Side-chain preferences of a nanobody modelled against RsfS

A tryptophan on a β-strand marks this site on the ribosomal silencing factor RsfS from Anaplasma marginale. Around it lie aliphatic side chains, acidic groups and a helical stretch bearing two tyrosines. The binder is a nanobody, numbered sequentially along its chain rather than by an antibody scheme. All structures and changes in binding described here come from computation, not from experiment.

Target sequence: MFGGFSVPGYTELKDSVVAVLDEHSASDIVVLDVAGRCQLTEHMIIASGNSSTHVKSLVEHIKKKVSKSGKVLVEGLRDGNWVVISMEGVIVHIFRPEVRSYYRLEELWSHSSRESAQCAGA

Starting nanobody: QVQLQESGGGLVQPGGSLRLSCIASGRTEDIMLIGWFRQVPGKERTFVSGILWFIGVTYYVNSVKGRFTISRDRAKNTVYLQMNSLKPEDTAVYYCAADDSSPPERYWGQGTQVTVSS

Initially, the nanobody's CDR1 lies over target Trp82, its CDR2 covers Leu73, Glu75, Val84 and Ile91, and its CDR3 reaches Asp79, Asn81 and Tyr103. Each step makes one or more swaps in the parent sequence, the best design up to that point, and is judged against it.

The first step, T58Y in CDR2, is computed to be favorable. Binder Thr58 has no consistent partner, whereas the tyrosine rests against target Ala120 and forms a main-chain hydrogen bond with it. The nanobody repositions, and its Tyr60 pairs backbones with target Gln118. The ring probably helps lay the target's C-terminal tail alongside the binder as a strand. Tyr58 enters the parent sequence.

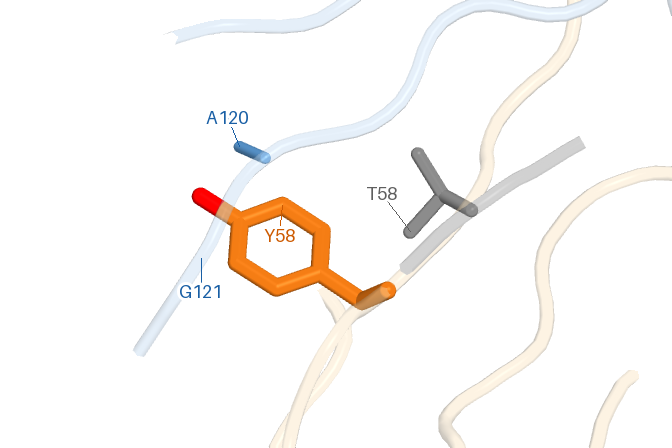
T58Y near target Ala120 and Gly121, with the old side chain gray, the new one orange and target residues blue. Here and below, any dashes link polar atoms that lie close in one sampled model; some don't hold up in repeat predictions, and the text doesn't count them.

With L52F+I55F+D99G, predicted binding is greatly reduced. In CDR2, Phe52 leaves target Val84 for Trp82, His93 and Leu105. Phe55 keeps only Val84, giving up the isoleucine's contacts with Leu73 and Ser86 and its backbone hydrogen bond to Glu75. In CDR3, Gly99 loses target Trp82 and hardly reaches Tyr103. Two rings may pry CDR2 from the sheet, although the glycine could also be responsible.

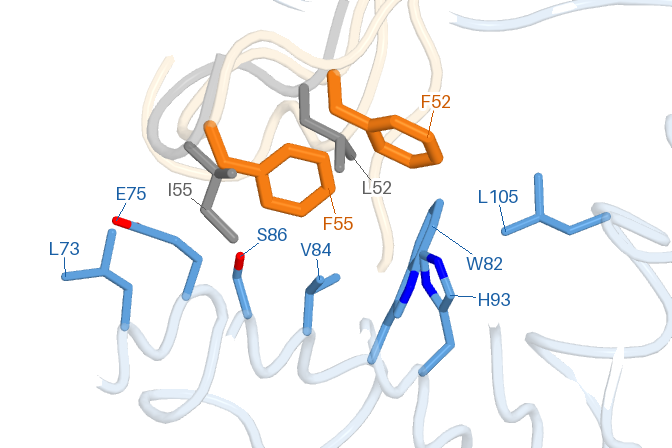
I55F and L52F among target Leu73, Glu75, Trp82, Val84 and His93.

Y59L+S102G weakens the modelled interaction. Leu59, in CDR2, meets target Trp109 and Cys119 as the tyrosine does. Gly102, in CDR3, replaces the serine's hydrogen bond to target Asp79 with a backbone bond to Asn81. The binder moves, and its residues 54 and 55 lose their backbone bonds to target Glu75, suggesting that one or both swaps unsettle CDR2.

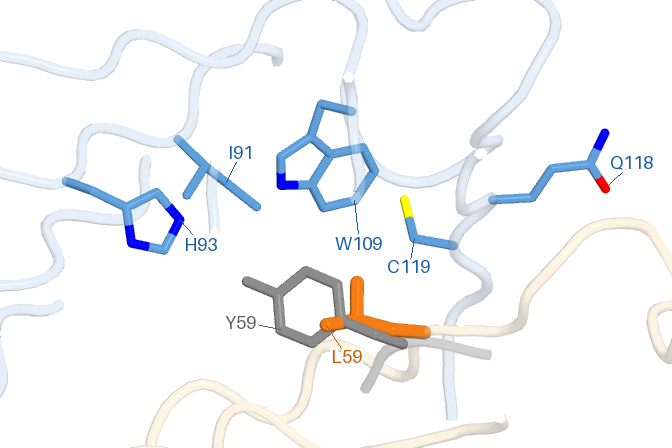
Y59L beside target His93, Trp109 and Cys119.

The next step is D30G+V57Q, and the modelled interface improves. Asp30, in CDR1, forms a salt bridge with target Arg78 but also sits near the like-charged Asp79; glycine removes both attraction and repulsion. In CDR2, Val57 touches target Ile91, whereas the longer, polar glutamine hydrogen-bonds to Thr41 and reaches Cys119 and Ala122. Either change could account for the gain, and both are carried forward.

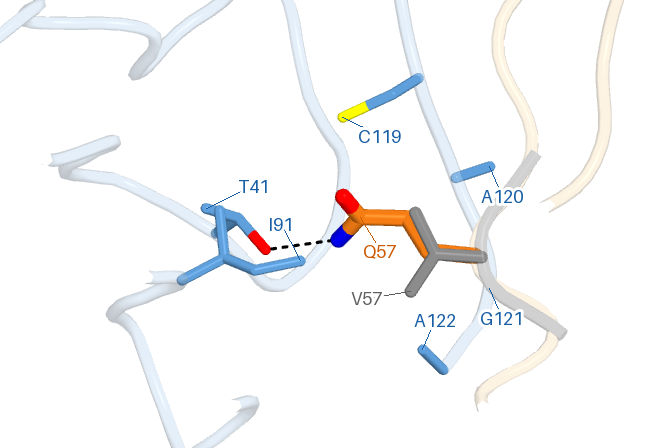
V57Q with target Thr41, Ile91, Cys119 and Ala122.

L52R is computed to be strongly unfavorable. The arginine trades the leucine's contact with target Val84 for a salt bridge to Glu75, while binder Trp53 and Ile55 lose their backbone hydrogen bonds to that glutamate. The new charge pair apparently cannot repay the loss of a hydrophobic contact and the main-chain bonds beside it.

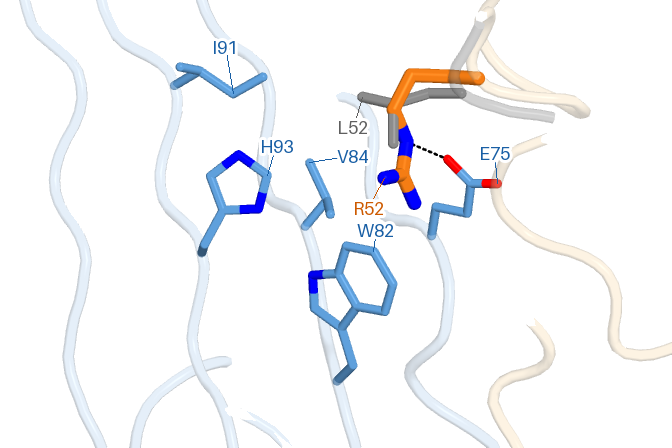
L52R near target Glu75, Trp82 and Val84.

After M32N+P104V+R106L, the modelled interface deteriorates severely. In the parent sequence, Met32 of CDR1 covers target Glu75, Gly76 and Trp82. In CDR3, Pro104 touches target Val99, and Arg106 lies against Tyr103 with a backbone bond to Tyr102. The variant cannot be placed reliably on the target, so there are no new contacts to show which swap matters.

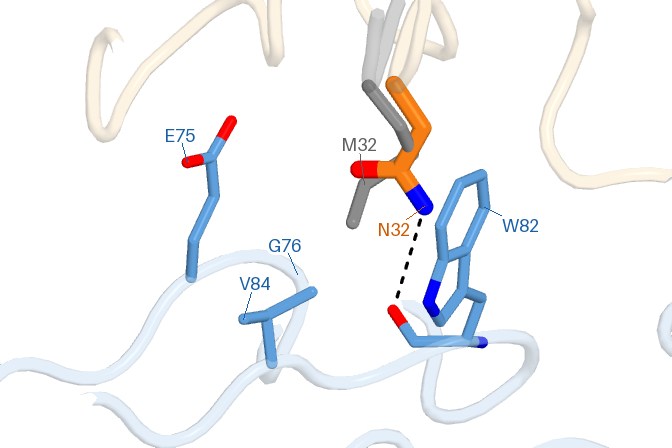
M32N with target Glu75, Gly76, Trp82 and Val84.

For L52I+D99F, predicted binding falls steeply. Ile52 loses target Val84 and only grazes Ile91 and His93, while Phe99 keeps the aspartate's contacts with target Trp82 and Tyr103 and adds Leu105. Binder Trp53 again loses its bond to target Glu75. Position 52 may depend on leucine's shape as well as its hydrophobicity, but the phenylalanine could share the blame.

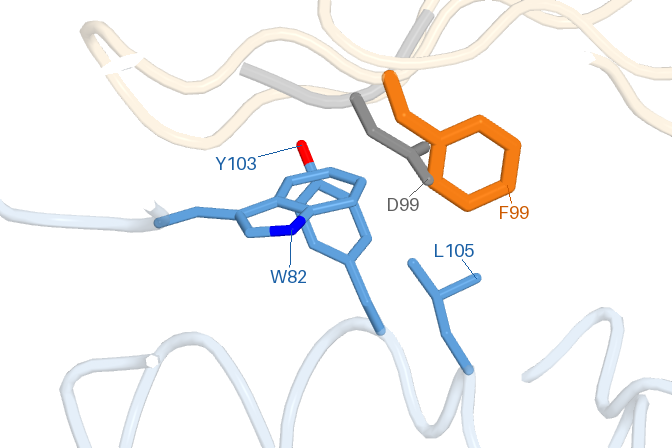
D99F beside target Trp82, Tyr103 and Leu105.

S101T+P104L, both in CDR3, makes the modelled interaction much weaker. Thr101 retains the backbone bond to target Asn81 and adds contact with Asn81 and Trp82, and Leu104 extends from Val99 to Tyr102 and Tyr103. However, binder Asp99 loses target Trp82 and binder Ser102 lies less closely against Asp79. The extra bulk, or the loss of proline's rigidity, may distort the loop.

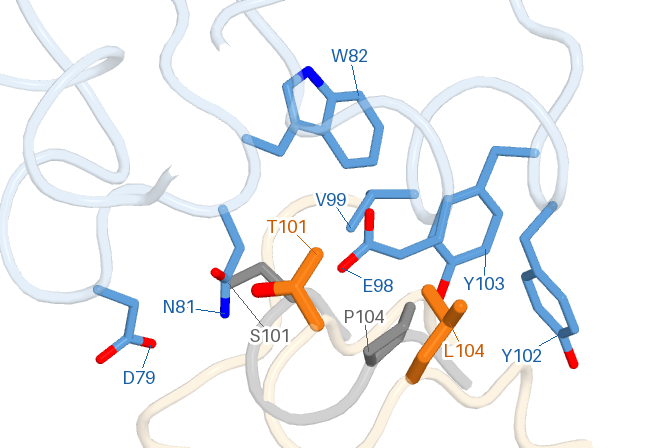
S101T and P104L near target Asn81, Trp82, Val99, Tyr102 and Tyr103.

S101G alone greatly reduces predicted binding. The backbone bond to target Asn81 disappears, leaving only faint contacts at this position. As the nanobody resettles, its Phe47 leaves target Leu108, its Leu52 leaves Val84, and its Arg27 approaches the like-charged Arg78. Glycine's flexibility plausibly loosens a loop that orients the whole binder.

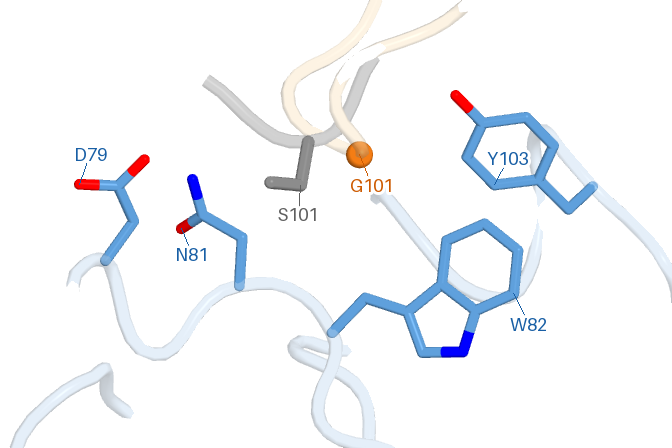
S101G with target Asp79, Asn81, Trp82 and Tyr103.

The CDR3 pair D99K+D100N is computed to be highly unfavorable. Lys99 still touches target Trp82 and Tyr103, and Asn100 preserves the backbone bond to Tyr103, so local contacts offer little explanation. Elsewhere, binder Trp53 loses its bond to target Glu75 and binder Arg106 separates from Tyr103, perhaps because the altered charge reshapes the loop.

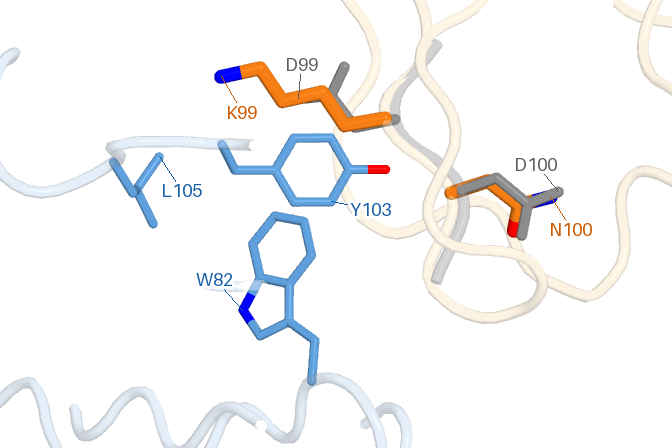
D99K and D100N near target Trp82, Tyr103 and Leu105.

With I55L+P104I, the modelled interface deteriorates. Leu55 keeps the backbone bond to target Glu75 and the contact with Val84, but exchanges Ser86 for Leu73. Ile104 adds target Asn81, Tyr102 and Tyr103 to the proline's Val99. Meanwhile, binder Gln57 loses target Cys119 and Ala122, so broader CDR3 contact may be outweighed by a looser hold on the tail.

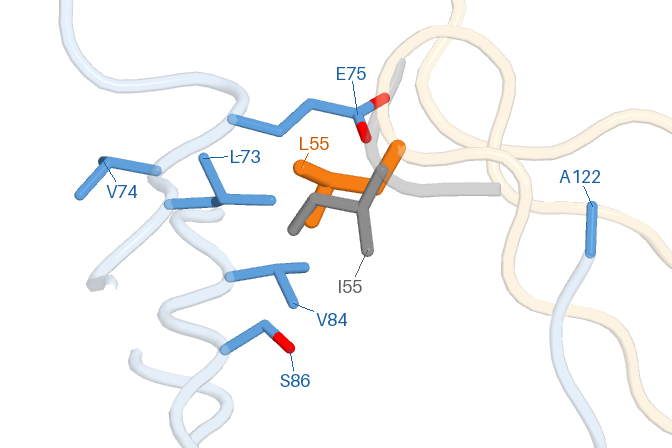
I55L among target Leu73, Glu75, Val84 and Ser86.

The reversion Y58T makes the modelled interaction far weaker. Threonine keeps the main-chain bond to target Ala120 but lacks the ring's contact with Ala120 and Gly121. Binder Gln57 and Tyr60 also lose contacts along the tail. Together with the first step, this isolates the tyrosine's contribution and suggests that backbone pairing needs side-chain support.

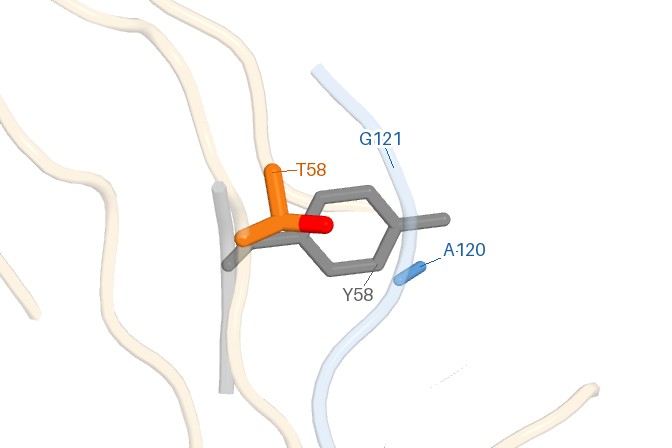
Y58T beside target Ala120 and Gly121.

Under G30S+M32N+E105K, predicted binding is improved. Ser30 brushes target Asp79, where glycine has no steady contact. Asn32 gives up the methionine's contacts with target Glu75 and Gly76 but stays against Trp82 and hydrogen-bonds to its backbone. Lys105, in CDR3, keeps the glutamate's backbone bond to target Tyr103, and its charge may suit the acidic surroundings. No swap can be credited individually, although M32N is evidently tolerable here, unlike in its earlier combination. All three join the parent sequence.

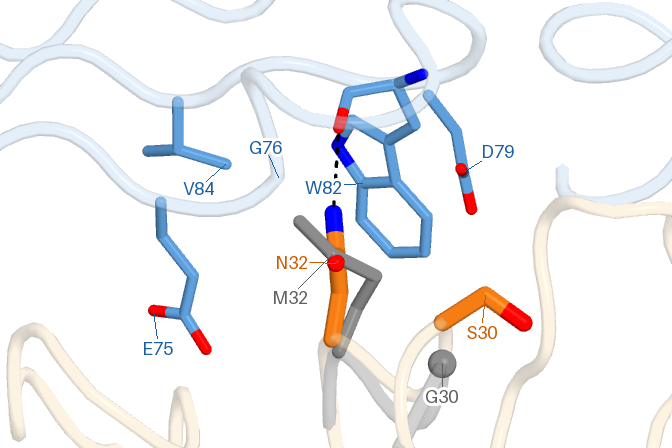
M32N and G30S near target Glu75, Asp79 and Trp82.

N32D+K105R causes a severe deterioration of the modelled interface. No trustworthy arrangement of the complex emerges, so the fate of the parent's bonds to target Trp82 and Tyr103 is unknown. Aspartate lacks asparagine's side-chain hydrogen-bond donor and brings negative charge near target Glu75, a plausible cause, though the arginine is not tested separately.

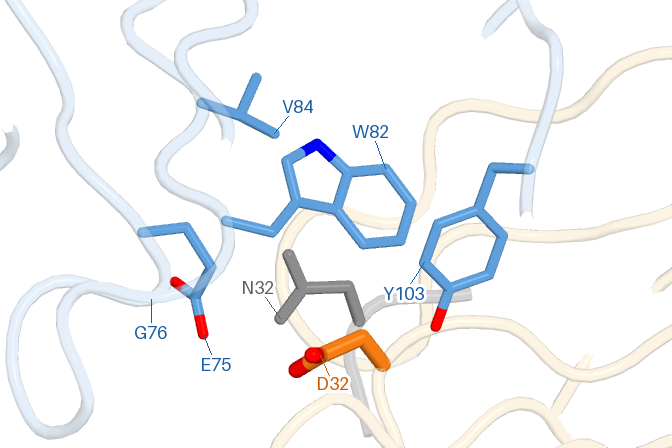
N32D with target Glu75, Gly76, Trp82 and Val84.

L52W+Q57R is computed to be very unfavorable. Trp52 keeps target Val84 and adds Glu75, Trp82 and His93. Arg57 retains the bond to target Thr41 and adds others to Ser86 and the backbone of Gly121 and Ala122. Yet binder Asn32 loses its close fit against target Trp82, and binder Ile55 leaves Ser86. The larger side chains may gain their contacts by displacing their neighbors.

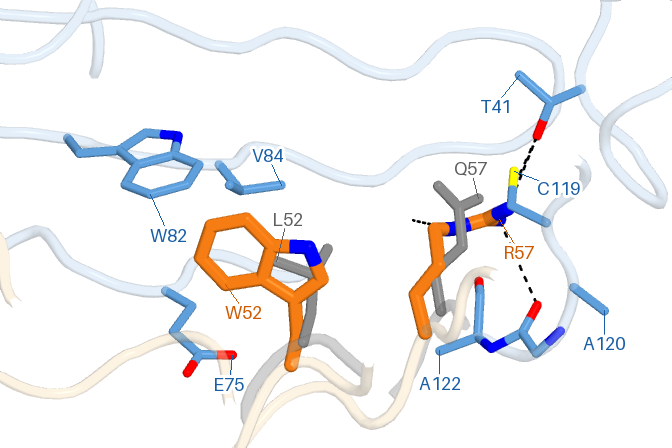
Q57R and L52W near target Thr41, Trp82, Val84, Gly121 and Ala122.

With P104W+K105L, the modelled interaction gets much weaker. Trp104 adds target Asn81 and Glu98 to the proline's Val99 and Tyr102, and Leu105 keeps the backbone bond to Tyr103. The binder adopts a different position, in which its Tyr60 leaves target Cys119 and its Lys65 loses a bond to Gln118 and approaches the like-charged Arg37. Changes in CDR3 thus seem to propagate across the interface.

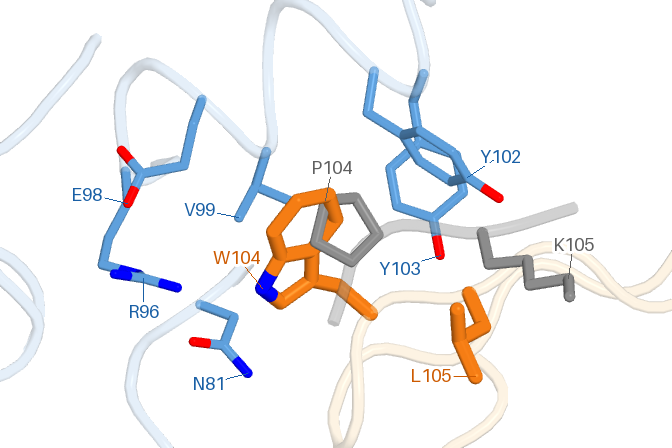
P104W and K105L near target Asn81, Glu98, Val99, Tyr102 and Tyr103.

I31L+L33M+Y59F sharply reduces predicted binding. Before and after the swaps, CDR1 positions 31 and 33 make only glancing contact with target Glu75 and Trp82, respectively. Phe59 meets target Trp109 and Cys119 just as the tyrosine does. The contacts do not explain this result.

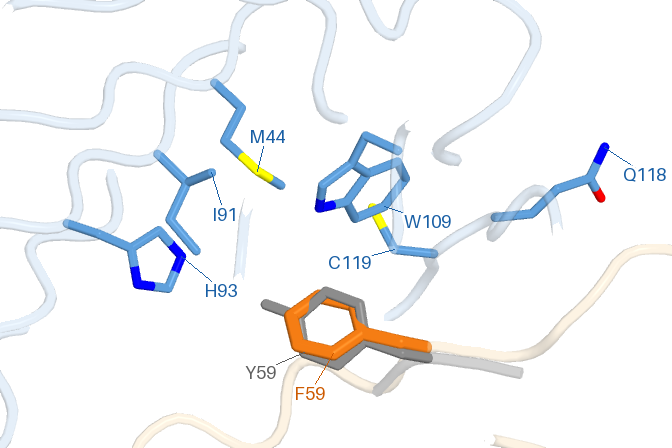
Y59F among target Met44, His93, Trp109 and Cys119.

The best design overall is the one produced by G30S+M32N+E105K, which differs from the start by D30S+M32N+V57Q+T58Y+E105K. Its predicted binding is greatly improved over the starting nanobody, and its interface is modelled with confidence.

Final nanobody: QVQLQESGGGLVQPGGSLRLSCIASGRTESINLIGWFRQVPGKERTFVSGILWFIGQYYYVNSVKGRFTISRDRAKNTVYLQMNSLKPEDTAVYYCAADDSSPPKRYWGQGTQVTVSS

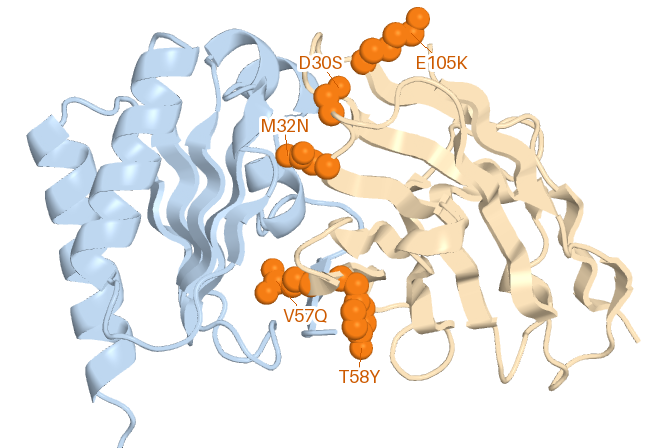
The whole final complex, with the target pale blue, the binder pale orange and side chains that differ from the start as orange spheres.

The predictions favor a binder that holds three parts of this target together. Along the C-terminal tail, binder positions 58, 60 and 62 pair backbones with target Ala120, Gln118 and Ser116. Tyrosine at 58 has the clearest support, accompanied by a neutral, polar glutamine at 57 reaching target Thr41 and a tyrosine at 59 against Trp109. On the sheet, the favored designs place aliphatic Leu52 and Ile55 over target Val84, offer the backbone of residues 53 to 55 to Glu75, and present the amide of Asn32 to the backbone of Trp82. In CDR3, they keep small serines at 101 and 102 beside target Asn81 and Asp79, aspartates at 99 and 100, and proline at 104, with the main chain bonding to target Tyr102 and Tyr103.

The predictions argue most directly against arginine at binder position 52, threonine at 58 and glycine at 101. Every other replacement of Leu52, and every replacement of Ile55, Tyr59, Asp99 or Pro104, also fares worse, as does aspartate at 32, though always alongside other swaps. Added bulk is best avoided where it gains local contact at the expense of the backbone bonds to target Glu75 or the hold on the tail.